A phenylalanine sat at the heart of this site on bacterial molybdopterin adenylyltransferase. It belonged to a strand that offered a binder two things: backbone groups for hydrogen bonding and hydrophobic side chains to cover.

Target sequence: MADAGEYDIIFTSGGTGLSPRDVTPEATLAAIERPVPGIPEAMRTASLEITPRAMLSRAVAGLRGKTLIINLPGSPKAALENVQVFLPTLEHAVETLRGDAHECADNT

Starting minibinder, 74 residues: MEKEEKIYRKLKIQIIFDADDDFGEVEKFVEELAELFQKENPYVKVDVEIEVYEDENGDEFYVVTLTLSIPKRR

This is the structural model for those sequences.
């Protein structure tokens, strides 16, 4: 079982399509405790500007402990585009996940 | 003494690749991703570690760990 305390964010690459072998979303759903559907929604919306096939993605995102798990498409170009969508909120998301006062309570 | 300033934080990001990806594809993706992070925050430092694992079928897959050292923000 993954130790969620070691990583702030886990990205997975691939396995999010319609093929019977594409089981990454199901594996992710089994690992997470709370879904965060806004992330894959924003990523899919951006990808739809490039190709209508983005509607076939079954990518999910969710929380396990203090770790955020996000599915990315297997195409390197698409995956980078998806990360770019999330990137502006990355630091805030991690701060929120930690609930950790090391940075906020120190008022640094 | 080797110590980080309190104005820095570290983020650990893991990327788990499908067995279909070879090392060259993984390396290129990681390099581009690191550049993307640095473009968003030019002061971030990215340390990369790439590991290979083997699944039950004997197929190799890569797991990458990125450690981002980010100056604190208000």

All structures and outcomes here came from computer predictions and comparisons between them, with nothing measured.

That phenylalanine was target F11. The binder's first strand paired with the target backbone from D8 to S13, placing binder I13 and I15 against it. Alongside, F29, L33, L36 and F37 on the binder's helix covered a mostly hydrophobic helical surface running from target P76 to L90. This starting binder was the first working design.

## Design 1: Polar side chains

With K6Q/I13K/F29K/E32Q, computed binding went down sharply. Binder I13 had rested against target I9 and F11, F29 against target P76, A79 and L80, and E32 against target L80. The edited binder could not be placed reliably, so its contacts were unknown. Putting charged lysines into two hydrophobic spots was the likely problem.

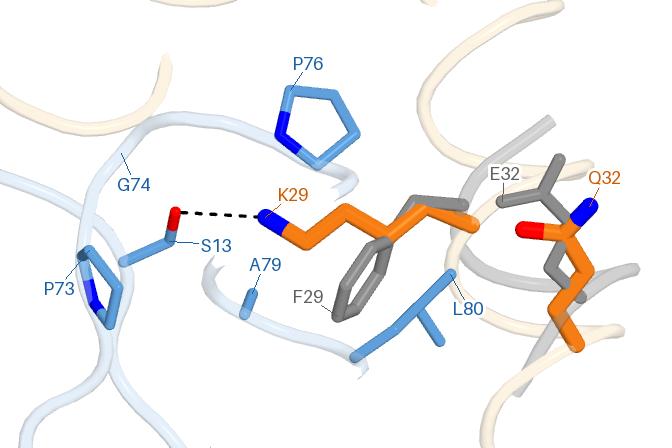
F29K/E32Q near target P76, A79 and L80, with old side chains in gray, new ones in orange and target residues in blue. Dashes in these pictures mark polar contacts in a single prediction; only those that persist from model to model count as bonds in the text.

## Design 2: Proline in the helix

R9V/F17I/L36P lowered computed binding. Binder position 9 lost its salt bridge to target E95, and I17 only grazed target S13. Binder L36 had covered target V83, Q84 and L87, whereas proline kept just Q84. Lacking a backbone NH, proline may also have disturbed the helix.

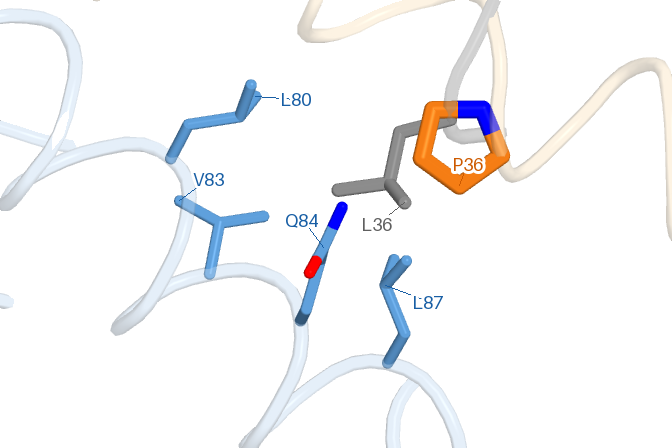
L36P beside target V83, Q84 and L87.

## Design 3: An isomer and a histidine

Computed binding went up with L11I/K39Q/T65H, which became the working design. On the binder's first strand, I11 kept leucine's contacts with target L90 and V94 and also reached E91. On its third strand, H65 lay against target Y7 as threonine had, adding a hydrogen bond through its polar ring. Either change could have helped, while binder position 39 made no lasting contact before or after.

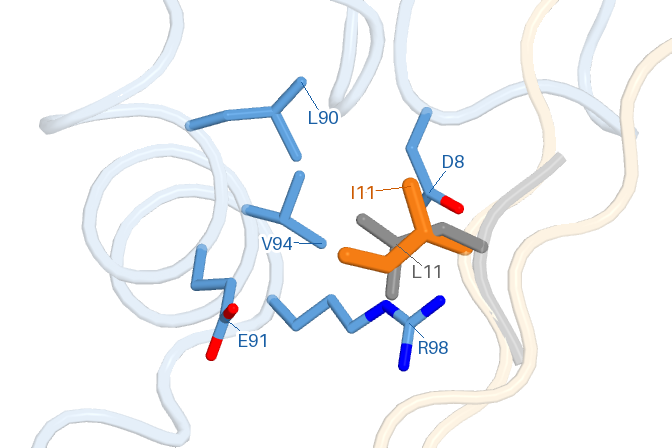
L11I beside target L90, E91 and V94.

## Design 4: The helix phenylalanines

K12I/F29L/F37Y brought computed binding down. Binder I12 preserved the strand pairing, and Y37 still met target L87 and L90. Binder L29, however, touched target P76 and K77, giving up A79 and L80. Binder E32 and L33 also lost target L80, suggesting that this hydrophobic patch was less well covered.

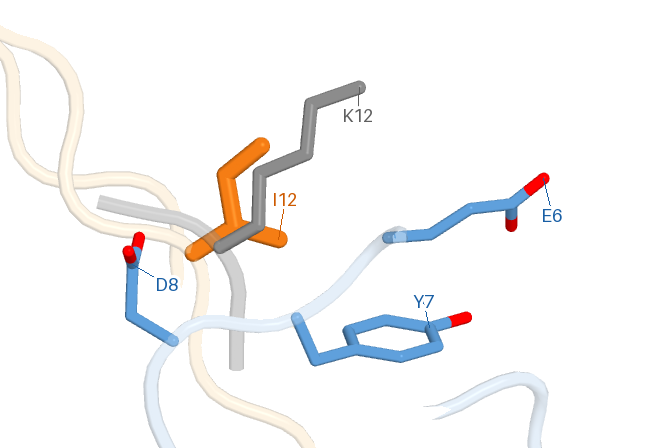
K12I beside target E6, Y7 and D8.

## Design 5: Glycines in the strand

A large drop in computed binding followed I11G/I16M/F17G. Without side chains, binder position 11 lost target L90, E91 and V94, and position 17 lost target S13. Binder M16 kept the backbone bond to target S13 but not to F11. Glycine's flexibility probably loosened the strand as well.

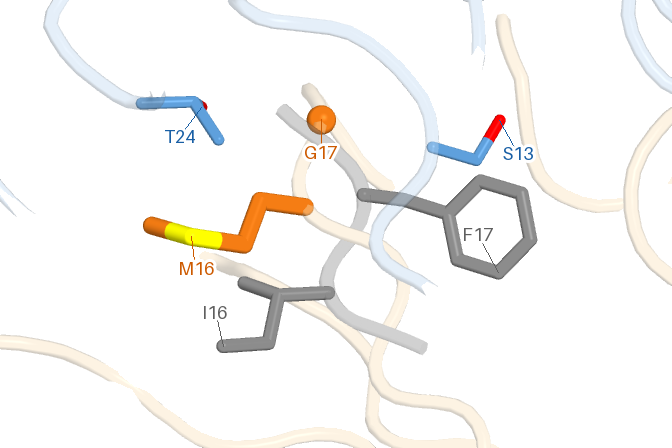
I16M/F17G near target S13 and T24, with the old binder overlaid on the new pose.

## Design 6: Replacing three leucines

D18E/L33K/L36F/L68R sent computed binding far down, and no dependable binding arrangement emerged. Binder L33 had nestled against target L80 and V83, L36 had met target L80 and Q84, and third-strand L68 had brushed target L90. Burying charge is costly, which made K33 and R68 plausible causes.

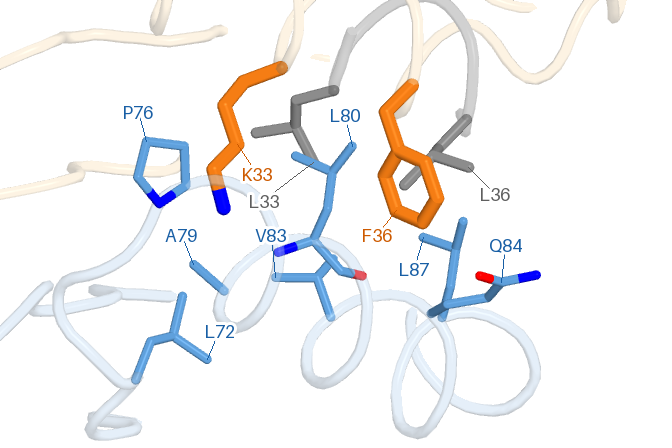
L33K/L36F near target L80, V83 and Q84.

## Design 7: Resizing hydrophobic residues

Computed binding fell steeply with I13V/F17W/F37L/L68S. The shorter binder V13 kept target F11 but lost I9, L37 only skimmed target L87 and L90, and S68 made no lasting contact. Although binder W17 reached target P76, the binder shifted position, perhaps because several supporting side chains had shrunk together.

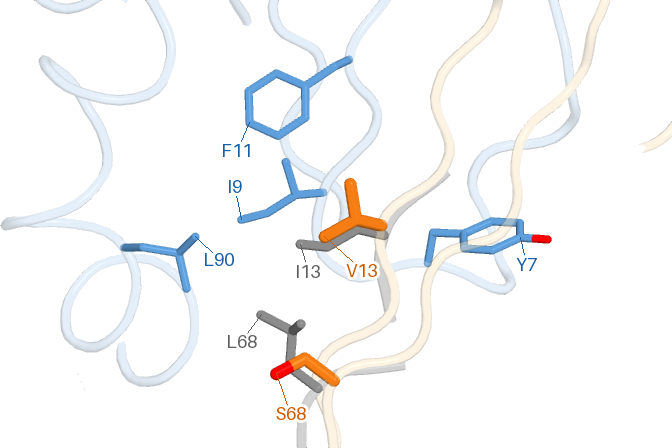
I13V/L68S near target I9, F11 and L90.

## Design 8: Moving the strand's charges

R9L/K10R/Q14K/N41Y raised computed binding, and all four edits entered the working design. Binder K14 retained the strand pairing while adding a salt bridge to target D3 and contact with I10. Binder L9 traded salt bridges to target E91 and E95 for packing against E91, which found a new partner in binder K72.

Binder R10 kept the backbone hydrogen bond to target R98, and loop residue Y41 brushed target L87, L90 and E91. The new charge pairs may have suited the acidic surroundings, but no edit was tested alone.

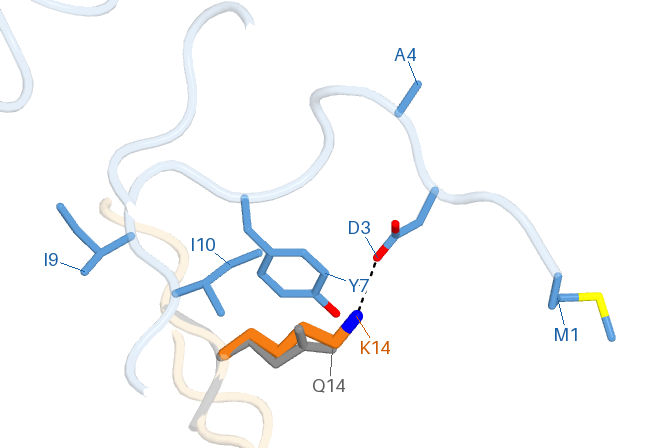
Q14K near target D3, Y7 and I10.

## Design 9: Proline in the strand

After R10P/K12R/F17Y/E40R, computed binding was much lower. All four positions kept their contacts, so those offered little explanation. Elsewhere, binder L9 and K72 both let go of target E91, possibly because proline constrained the start of the strand.

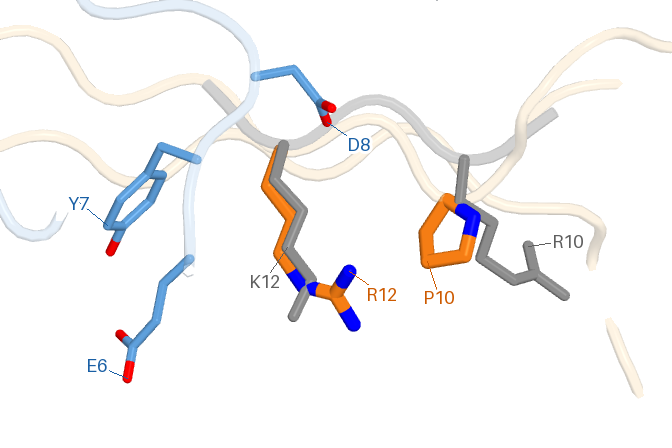
R10P/K12R with target E6, Y7 and D8.

## Design 10: Three aromatic edits

K14F/D18Y/F37Y cut computed binding heavily. Binder position 14 lost its salt bridge to target D3, and its backbone partners changed from target I9 and F11 to F11 and S13. Binder Y8 took over R10's bond to target R98, while binder Y18 met target R21. The strand had apparently slid by two residues into a less favorable alignment.

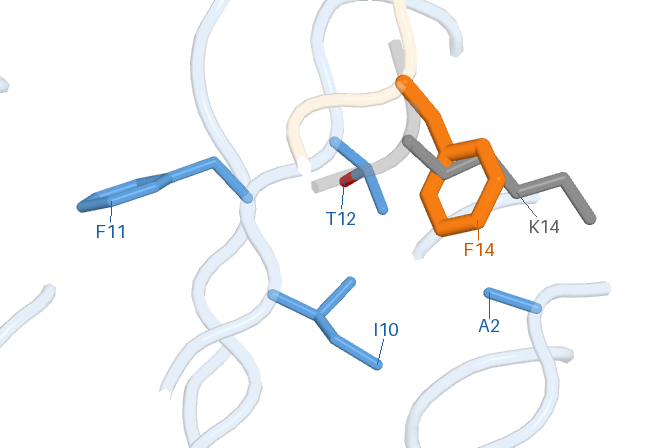
K14F near target I10, F11 and T12, with the old binder superimposed on the new pose.

## Design 11: Larger rings on the helix

Computed binding dropped a long way with F29Y/F37W/E40L. Binder Y29 still covered target P76, A79 and L80. Binder W37 and L40 both kept target L87, and the tryptophan added target L90. The contacts did not explain the loss.

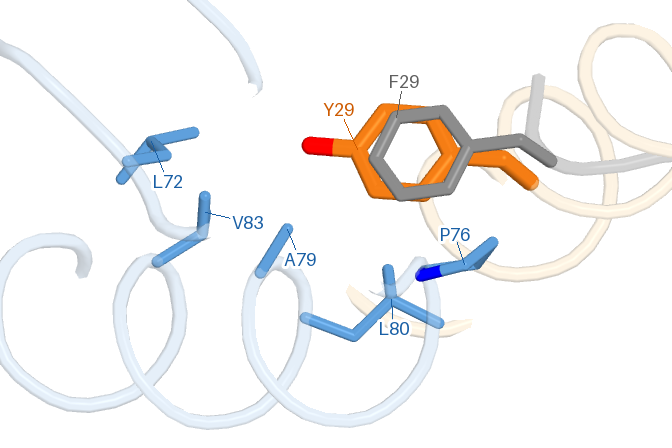
F29Y beside target P76, A79 and L80.

## Design 12: Glycine in the helix

With I13M/F17L/F29Y/L33G, computed binding went down markedly. The two strand positions kept their partners, but binder G33 lost target V83 and scarcely reached L80. Binder Y29 left target A79 and L80, touching P76 and K77. Removing the leucine probably left a gap and made the helix less stable.

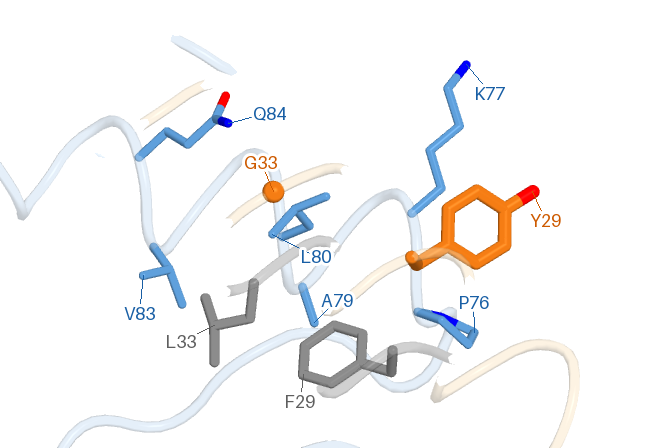
F29Y/L33G near target P76, K77, L80 and V83.

## Design 13: Methionines at the interface

I13L/I15M/F29M/F37Y produced a steep fall in computed binding. Binder L13 and M15 still met target F11, and Y37 added target V83. Binder M29 held only target P76, losing A79 and L80. A flexible chain may have been a poor substitute for phenylalanine's broad ring.

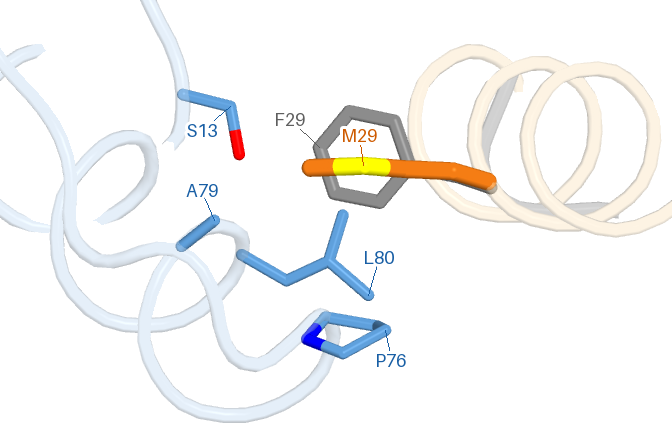
F29M beside target P76, A79 and L80.

## Design 14: Leucine in a loop

I16T/D21L/I70L moved computed binding up and became the working design. In a binder loop, D21 had made no lasting contact, whereas leucine settled against target P76, a plausible hydrophobic gain. Binder T16 gave up packing with target I10 but kept its backbone bonds to F11 and S13, consistent with threonine's liking for strands.

Binder position 70 remained without a steady partner. Elsewhere, binder F37 gained target L90 and binder E40 gained target P88, while the binder's K72 salt bridge disappeared.

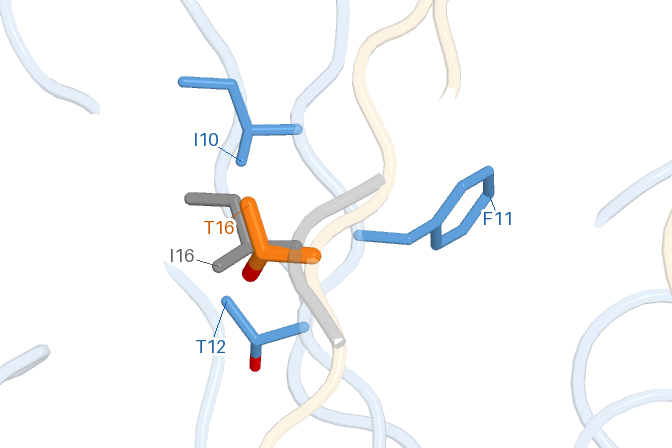
I16T beside target I10, F11 and T12.

## Design 15: Tyrosines on strand and helix

Computed binding went far down with K14S/I15Y/D18R/L33Y. The pairing slipped, with binder S14 bonding to target F11 and S13 instead of I9 and F11. Binder Y15 left target F11 for S13 and the G74 to P76 stretch, and binder R18 lost contact. The bulky tyrosines both made new hydrogen bonds, but may not have fitted the original alignment.

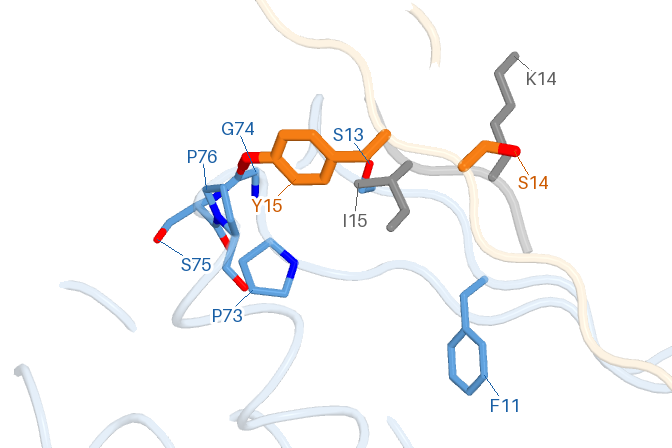
K14S/I15Y near target F11, S13, G74 and P76, with the old binder overlaid on the new pose.

## Design 16: Histidine in the strand

I11H/E32D/L36F lowered computed binding substantially. Each position kept its partners, although binder Y41 lost target L90, so the cause was unclear. Polar histidine may have suited target L90 and V94 less well than leucine or isoleucine had.

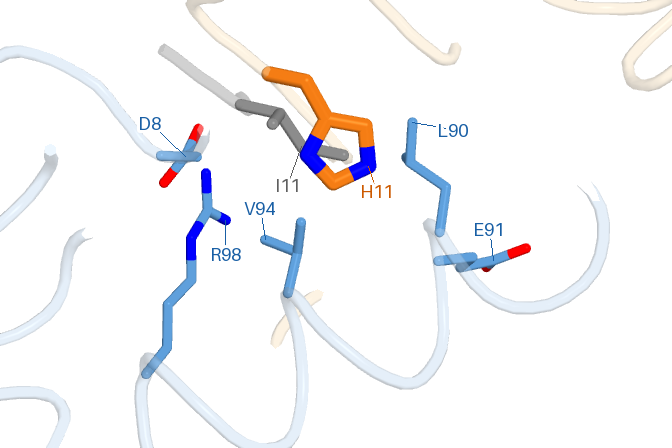
I11H beside target L90, E91 and V94.

## Design 17: Two rings and a valine

For R10Y/K14W/L33V, the result was a large decline in computed binding. Binder Y10 and W14 preserved their backbone bonds, and W14 added contact with target I10, but the shorter binder V33 lost target V83. That gap could have mattered, as could removing two positive charges near an acidic target.

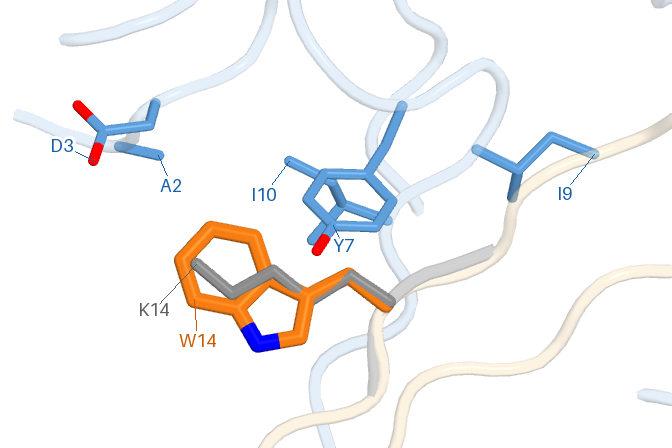
K14W near target D3, Y7 and I10.

## What the predictions favored

Design 14 was the best overall, with computed binding far above the start and a confidently predicted interface. It carried R9L/K10R/L11I/Q14K/I16T/D21L/K39Q/N41Y/T65H/I70L.

Final sequence: MEKEEKIYLRIKIKITFDADLDFGEVEKFVEELAELFQQEYPYVKVDVEIEVYEDENGDEFYVVHLTLSLPKRR

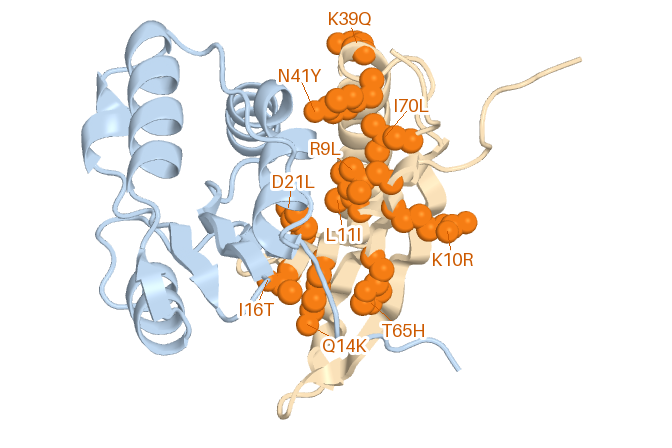
The final complex, with the target in pale blue, the binder in pale orange and side chains changed from the start as orange spheres.

Because edits came in groups, preferences at single positions remained inferences. The predictions favored a binder strand paired with target D8 to S13, with isoleucines at binder 13 and 15 against target F11 and an aliphatic residue at binder 11 against target L90 and V94. Binder positions 12, 14 and 16 supplied backbone bonds and could carry polar side chains.

On the binder's helix, they favored F29 over target P76, A79 and L80, L33 against target L80 and V83, L36 beside target Q84, and F37 against target L87 and L90. Around the rim, the best binder had a hydrophobic L21 at target P76, a hydrogen-bonding H65 at target Y7, and an aromatic Y41 at target L90 and E91.

The changes to avoid, by these predictions, were charges at hydrophobic positions, glycine or proline in the contacting strand and helix, smaller side chains at binder 33, and aromatic rings at binder 14 or 15, which twice accompanied a slipped strand. Every design that replaced binder I13, F17, F29, L33, L36 or F37 had lower computed binding, even when the replacement looked conservative.